# Exploring substitutions in a minibinder for a HAD hydrolase

The target is a family IA HAD hydrolase from Synergistales.

Target sequence: MCIAKGVLFDFDMTLVDSSWGITRAMNALARAVGLPQVSRRRVLRTIGLPLERAWFELWGRVESEWANIYRERFVNVESKHLKPLPGAIAALEELMAAGLKLGVVTNRRFASKVVSLTGLDRYFVAVIGLERVNNPKPHPEALEEGLRCLGLASEEAAFVGDSEVDMETARRANIRGIGVTTGAFDAEALMKAGAWRVINDLSELPYILELDSCGHVLKQDRG

Starting binder sequence: MNLKFTDEQEEILEILFDLDDDESISDEDKDKIAEKLAEKGGDPEFIFSYFYYVTGFPFEFLLR

Co-folded model of the target and the binder:
Amino acid sequence: MCIAKGVLFDFDMTLVDSSWGITRAMNALARAVGLPQVSRRRVLRTIGLPLERAWFELWGRVESEWANIYRERFVNVESKHLKPLPGAIAALEELMAAGLKLGVVTNRRFASKVVSLTGLDRYFVAVIGLERVNNPKPHPEALEEGLRCLGLASEEAAFVGDSEVDMETARRANIRGIGVTTGAFDAEALMKAGAWRVINDLSELPYILELDSCGHVLKQDRG
Amino acid sequence: MNLKFTDEQEEILEILFDLDDDESISDEDKDKIAEKLAEKGGDPEFIFSYFYYVTGFPFEFLLR
Repeated sequence: MCIAKGVLFDFDMTLVDSSWGITRAMNALARAVGLPQVSRRRVLRTIGLPLERAWFELWGRVESEWANIYRERFVNVESKHLKPLPGAIAALEELMAAGLKLGVVTNRRFASKVVSLTGLDRYFVAVIGLERVNNPKPHPEALEEGLRCLGLASEEAAFVGDSEVDMETARRANIRGIGVTTGAFDAEALMKAGAWRVINDLSELPYILELDSCGHVLKQDRG
Repeated sequence: MNLKFTDEQEEILEILFDLDDDESISDEDKDKIAEKLAEKGGDPEFIFSYFYYVTGFPFEFLLR
């Protein structure tokens, strides 16, 4: 029984641990423009939002000059310690070896560069960042573009993400949503947001996709 | 690896990341400060393993 022919992934807090890098970059911006410092836990709840929306959630306002300051001075701070989450590489290797098509769908701009910095780009047919769509998640557009790039129907794919926004996006796109509890949201929140399944890290992904059942022999027929 | 940290672990990690970024402090002095933090508790073996995984910074006291 084959659950999926492809998997689309959110990037931050799903494939990589970006929480400390983003928090440091946010606090560097805050020092530069006179805003209060913020904790990782507060920042974690904003990861996955478009950047200006995250600033509004943290500080209640957005000023026009912040985007240029952040882009020019603090994007490198954000990326300094950008490492794959435990289990991510092993899961990607198992999925690729099983013949699944893989992609990234993220609300980051210019996502292909960031994905390349982590060395994960070799796994993905497509990386859909904010520059490739008109509407950020939770609008389904980016997942629909990911499906098109993979050549898959919505029922042939799953979307893996750590946030309520990701689960809502999957629901709107009619794709099975798999929540991972590596970000700010627990299993209850992810299930309420529409997750088909929730896992604690990506090492569980080959199991819940039942990859051993996608071989030439159907175990259910022999039983 | 569990990414759900206690309040104490969050505080320790914030200090470690600030320390890593501070170019005015020698690596030797960073190591001494981190060793004192390890004495606070909060499951220091886990915290320093996580920090090393993320940053690649090898505090020397962990290698003894």

All structures and effects described here come from computational predictions, evaluated at the binding interface, and none has been measured.

## G to D at position 42

What happens when aspartate replaces this glycine in a binder loop?

Result: Predicted binding is greatly reduced, and the starting design remains the template, the best design so far. G42 has no lasting contact with the target, yet the mutant cannot be placed with confidence. Contacts do not explain this, though the loop may need a backbone shape that glycine adopts more easily.

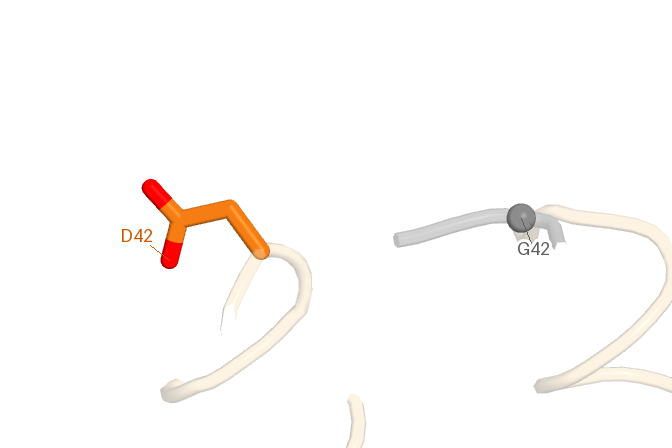
G to D at position 42, overlaid on the earlier pose, with the old side chain gray, the new one orange and no target residue (blue in close-ups) near enough to draw. Dashes in these pictures mark polar contacts in a single prediction; only those that persist from model to model count as bonds in the text.

## L to I at position 19

Does exchanging leucine for its isomer in the binder's first helix matter?

Result: Predicted binding is essentially unchanged, so the template stays. Neither side chain keeps in touch with the target, which probably makes this modest change of shape easy to tolerate.

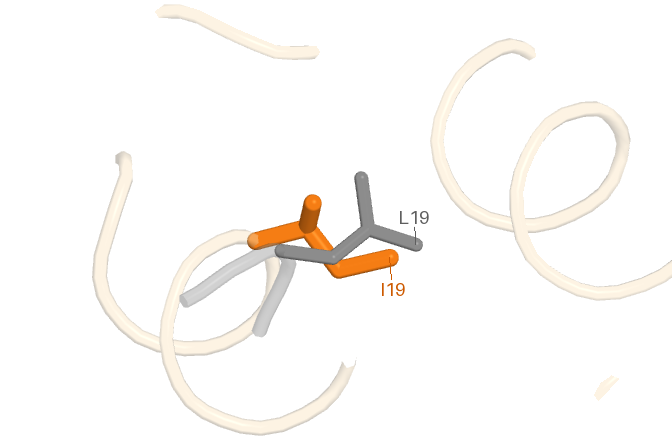
L to I at position 19, with no target residue near enough to draw.

## T to N at position 6, S to T at position 26 and V to M at position 54

How does the binder fare with polar exchanges in its loops and a longer side chain in its third helix?

Result: This mutant is a better predicted binder and becomes the template. Where V54 only grazes target D17, H81 and K83, M54 packs against D17 and K83. Position 6 still just brushes target R41, and position 26 stays clear of the target. Elsewhere, binder E14 gains a hydrogen bond to the target R40 backbone, while binder F17 and T55 lose their packing on target R24 and H81, respectively. Methionine's reach is a plausible source of the gain, but it is not tested alone.

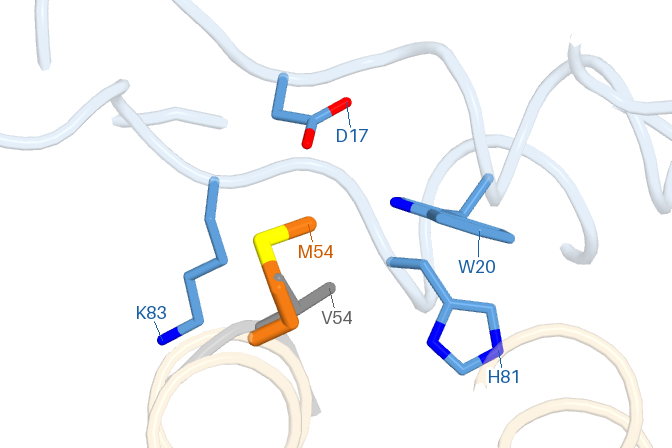
V to M at position 54, beside target D17, W20, H81 and K83.

## Y to F at position 53

What follows from removing this tyrosine's hydroxyl in the third helix?

Result: The mutant ranks lower and is set aside. Binder Y53 packs against target K83 and hydrogen bonds to the backbone of target P84. F53 loses both interactions and rests on target P86 instead. The hydroxyl probably anchors the ring along this target loop.

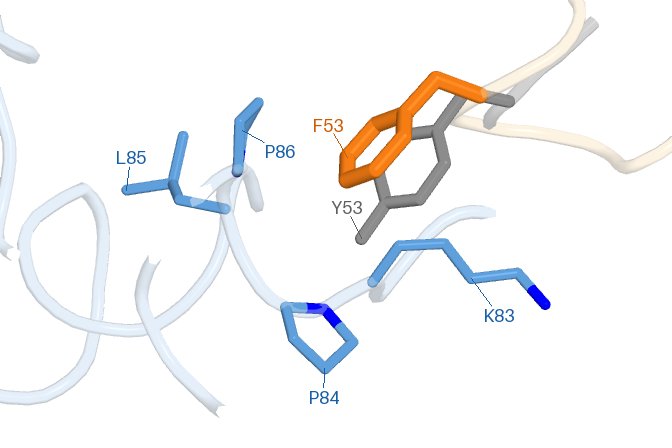
Y to F at position 53, beside target K83, P84, L85 and P86.

## L to M at position 3, F to L at position 5 and D to E at position 7

How do conservative substitutions near the binder's N-terminus play out?

Result: Predicted binding is reduced, and the template is kept. Position 3 moves from target L85 and T182 to P86. Binder F5 packs against target W20 and R40, its backbone hydrogen bonding to R41, whereas L5 only skims them. E7 loses the salt bridge D7 makes to target R41. Binder M1 and K4 also lose their holds, apparently outweighing new contacts from binder Y50 and T55. This segment seems sensitive to side-chain shape, though no one substitution can be blamed.

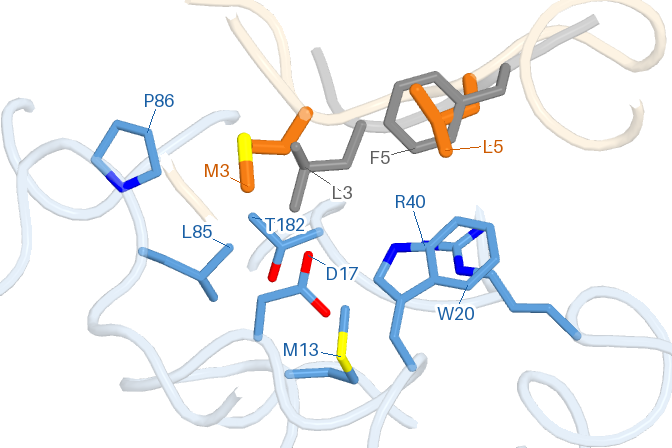
L to M at position 3 and F to L at position 5, near target W20, R40, L85, P86 and T182.

## A to G at position 34

What does removing a methyl group from the binder's second helix do?

Result: The mutant ranks higher and takes over as the template. Neither residue has a persistent contact with the target, and glycine usually destabilizes helices, so the gain has no evident explanation.

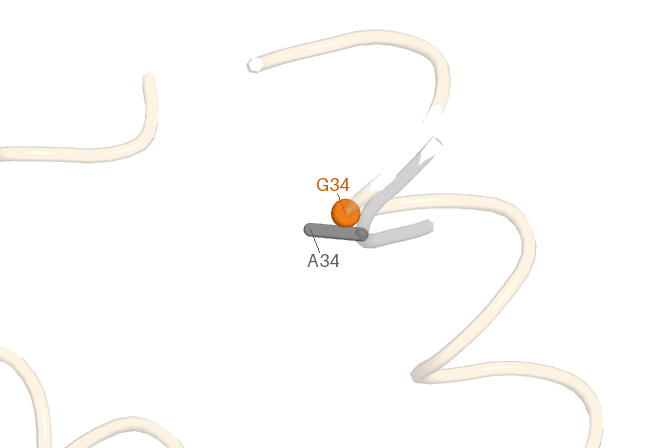
A to G at position 34, with no target residue near enough to draw.

## E to M at position 10

Can an uncharged side chain stand in for this glutamate in the first helix?

Result: The mutant is a much poorer predicted binder, so E10 stays. In the template it packs against target R40 and R41 and forms salt bridges with them. With methionine, no reliable pose emerges. Since this substitution is made alone, it suggests that these arginines need a negative partner here.

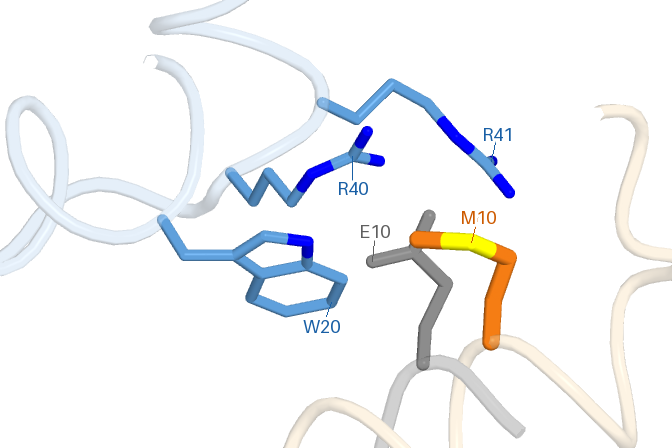
E to M at position 10, beside target W20, R40 and R41.

## K to E at position 4, D to N at position 21 and M to Q at position 54

What comes of reversing one charge, neutralizing another and making position 54 polar?

Result: Predicted binding is sharply reduced, and the template stands. There, binder K4 hydrogen bonds to the target G183 backbone, and binder M54 packs against target D17 and K83. Binder D21 forms salt bridges with target R24 and K80 and a hydrogen bond with H81. The mutant has no dependable pose. Asparagine cannot form salt bridges, and glutamate cannot donate to a backbone carbonyl, so several causes are possible.

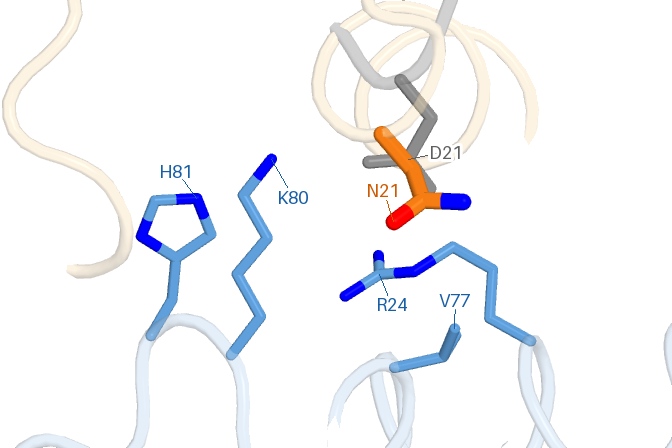
D to N at position 21, beside target R24, V77, K80 and H81.

## F to I at position 17, D to E at position 21 and Y to V at position 50

How does the binder respond to a longer acid and branched side chains in place of rings?

Result: It ranks far lower, and the substitutions are dropped. In the template, binder F17 lies against target W20, R24 and H81, and binder Y50 hydrogen bonds to target D17. The mutant's placement is uncertain. Keeping the charge at position 21 does not preserve the complex, but the lost rings could account for that as easily as the longer acid.

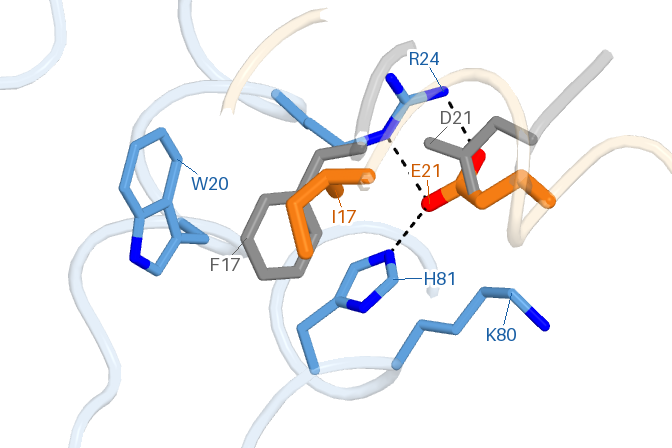
F to I at position 17 and D to E at position 21, beside target W20, R24, K80 and H81.

## M to F at position 1, D to P at position 21 and Y to R at position 50

What if the chain starts with a ring, the first helix takes a proline and the third an arginine?

Result: This is a far poorer predicted binder, with no trustworthy pose, and it is not kept. The template's M1 packs against target P86, and its backbone hydrogen bonds to target D201. Proline removes the acid facing target R24 and K80 and may distort the helix, while arginine replaces the tyrosine bonded to target D17. Their effects cannot be separated.

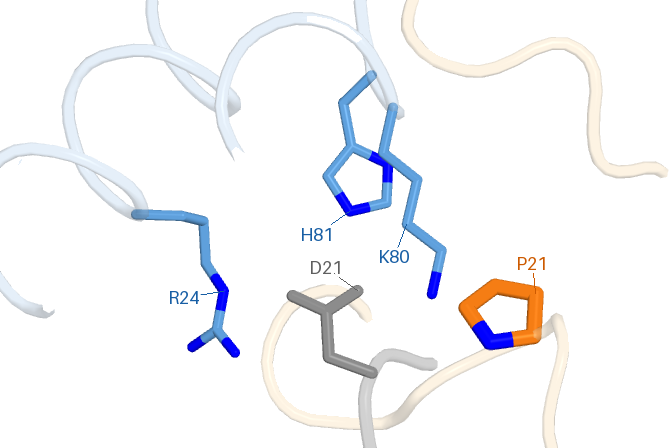
D to P at position 21, overlaid on the earlier pose beside target R24, K80 and H81.

## F to Y at position 5, N to M at position 6 and F to L at position 17

What is the effect of altering these phenylalanines along with a loop asparagine?

Result: Predicted binding is greatly reduced, leaving the template in place. No convincing pose is found. Binder N6 only brushes target R41, whereas binder F5 and F17 both pack against target W20. An added hydroxyl or a missing ring might disturb that packing, although the methionine could also contribute.

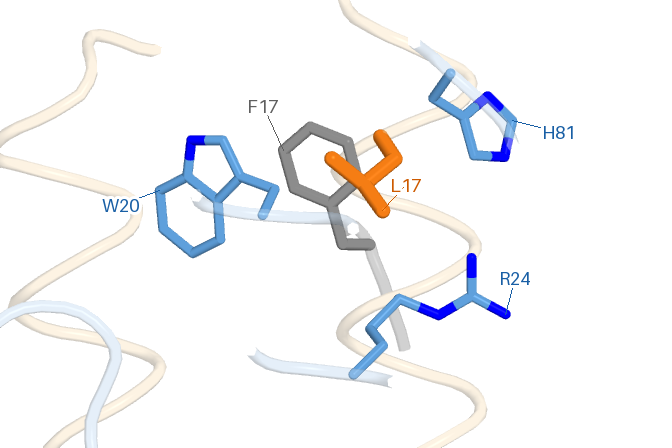
F to L at position 17, beside target W20, R24 and H81.

## F to Y at position 5, D to L at position 7 and E to L at position 14

How does the same tyrosine fare when leucines replace acids in the first helix?

Result: The mutant ranks far below the template, which is retained. Its pose is unresolved. Leucine can reproduce neither the salt bridge from binder D7 to target R41 nor the hydrogen bond from binder E14 to the target R40 backbone. Those losses could explain the drop, but so could Y5, which the previous mutant shares.

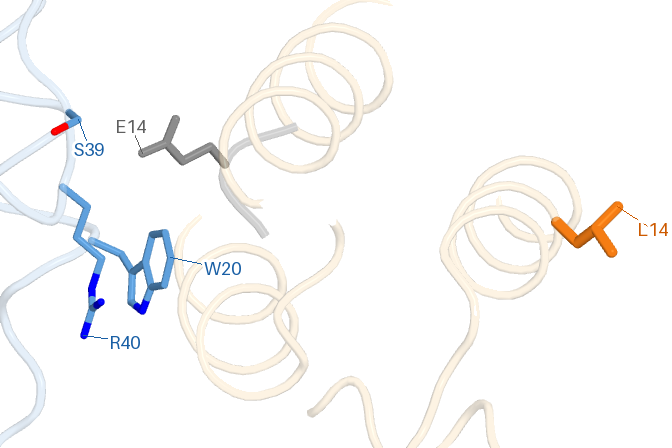
E to L at position 14, overlaid on the earlier pose beside target W20, S39 and R40.

## L to A at position 3, F to Q at position 5 and Y to N at position 53

What happens when these bulky side chains become smaller or more polar?

Result: The mutant is a much poorer predicted binder and is discarded. It cannot be positioned reliably. Binder L3 only grazes the target in this template, so the likelier losses are the F5 ring against target W20 and R40 and the reach of Y53 to target K83 and P84.

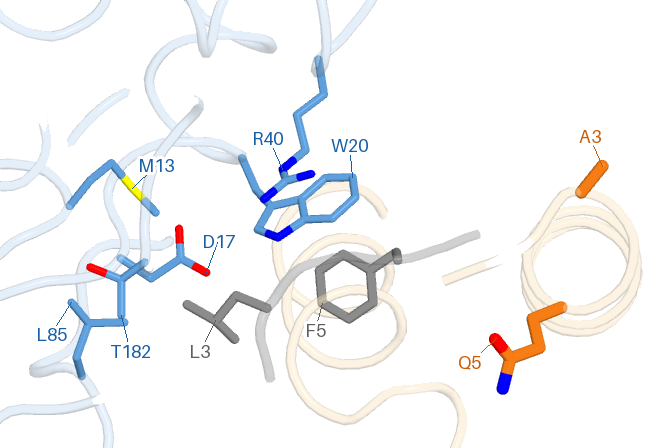
L to A at position 3 and F to Q at position 5, near target D17, W20, R40, L85 and T182.

## F to M at position 17

Can a flexible hydrophobic chain take the place of this ring in the first helix?

Result: Predicted binding is reduced, so F17 stays. M17 still packs against target W20 and H81, but trades packing on R24 for a hydrogen bond from its own backbone. Binder Y53 gains contact with target P86. A broad, flat ring probably fills this site better, consistent with the poorer mutants carrying isoleucine or leucine here.

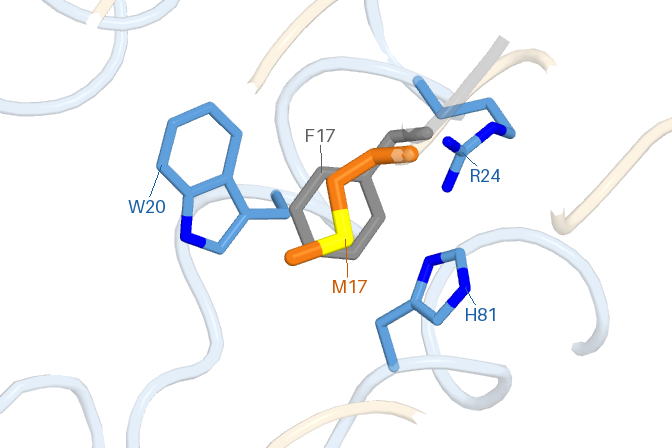
F to M at position 17, beside target W20, R24 and H81.

## K to R at position 4, E to D at position 14 and E to K at position 39

What do an arginine near the N-terminus, a shorter acid and a charge reversal in the second helix do together?

Result: Predicted binding is improved, making this the new template. Binder R4 keeps lysine's hydrogen bond to the target G183 backbone, adds one to the T181 backbone and packs against A184 and D186. Arginine's broad, donor-rich tip seems well suited to this target loop. Binder D14 packs against target W20 instead of bonding to the R40 backbone, and position 39 stays off the interface.

Binder L3 and Y50 also gain contacts, while M1, F5 and E10 each give up some. The credit belongs to the combination.

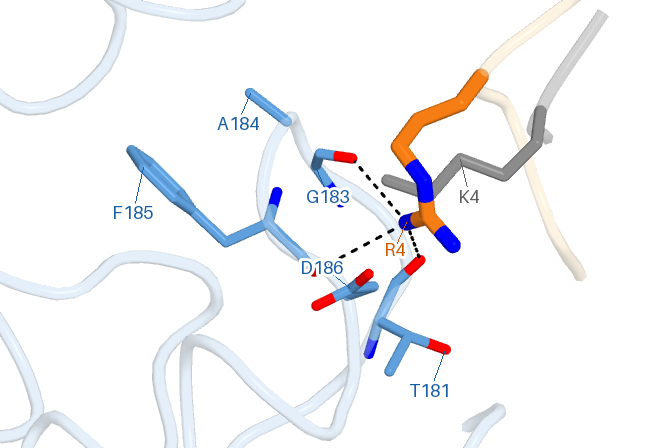
K to R at position 4, beside target T181, G183, A184, F185 and D186.

## R to Y at position 4, D to S at position 14 and F to A at position 17

What follows from a ring at position 4 and smaller side chains in the first helix?

Result: The mutant ranks much lower, lacks a credible pose and is not carried forward. Tyrosine is unlikely to match the hydrogen bonds from binder R4 to the target backbone. Shrinking binder D14 and F17 also takes away surface that packs against target W20. Either could contribute.

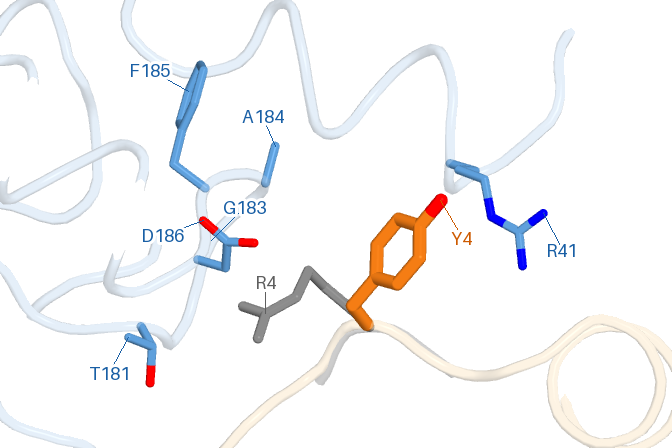
R to Y at position 4, near target R41, T181, G183, A184 and D186.

## L to A at position 3, Y to R at position 53 and M to I at position 54

How does a shorter side chain at position 3 combine with these third-helix substitutions?

Result: Predicted binding is greatly reduced, and the template holds. Binder A3 keeps its backbone hydrogen bond to target R40 but loses leucine's packing on target D17. Binder R53 leaves target K83 and P84 for P86, as F53 does. Binder I54 retains target D17 but loses H81 and K83. Binder M1 and D14 also lose packing, while F5 and D21 gain some. The weaker hold around target K83 is a plausible contributor.

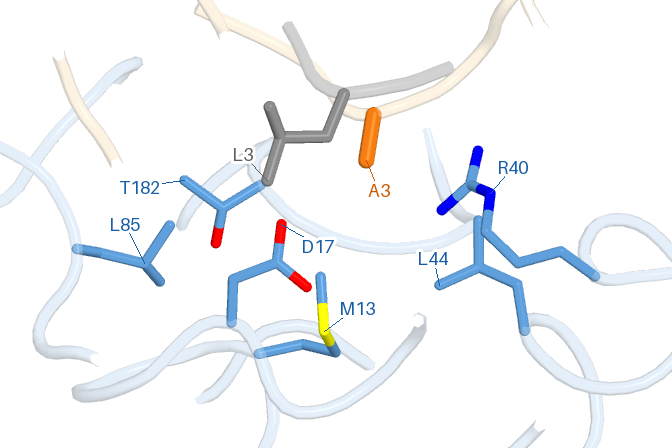
L to A at position 3, near target M13, D17, R40, L44, L85 and T182.

## The best design

The best design is a far better predicted binder than the start and has a confidently modelled interface. It carries K to R at position 4, T to N at 6, E to D at 14, S to T at 26, A to G at 34, E to K at 39 and V to M at 54.

Final binder sequence: MNLRFNDEQEEILDILFDLDDDESITDEDKDKIGEKLAKKGGDPEFIFSYFYYMTGFPFEFLLR

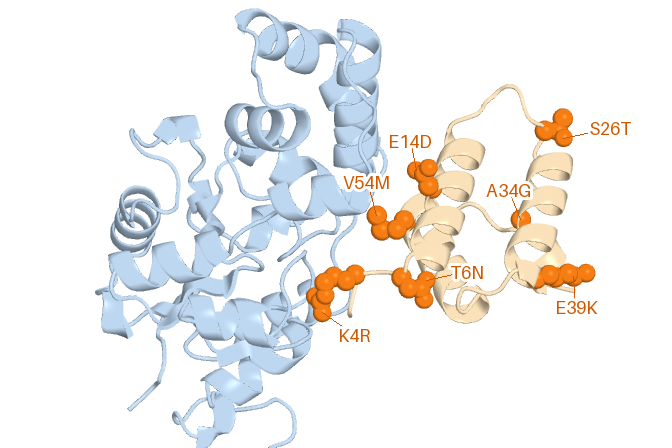
The whole final complex, with the target pale blue, the binder pale orange and side chains that differ from the start as orange spheres.

## What this target wants from a binder

The predictions favor acids facing the target's basic residues: binder D7 opposite R41, E10 opposite R40, D18 opposite R24, and D21 opposite R24 and K80. Only E10 is tested alone.

They also favor close packing around target W20, supplied by binder L13, D14, F17 and Y50, with the F17 ring preferred over methionine. Binder Y50 and D20 add hydrogen bonds, to target D17 and W20 and to target H81, respectively. Along the target loop from H81 to P84, the preference is for tyrosine with its hydroxyl at position 53 and, less certainly, a long, flexible methionine at 54.

At the binder's N-terminus, the favored arrangement has L3 against target D17, F5 against target R40, and R4 donating hydrogen bonds to the backbone of target T181 and G183, though none of these is tested alone.

The predictions argue against neutralizing the interface acids, replacing the aromatic rings or putting aspartate at position 42. Positions 34 and 42 show that even residues without target contacts can shift predicted binding.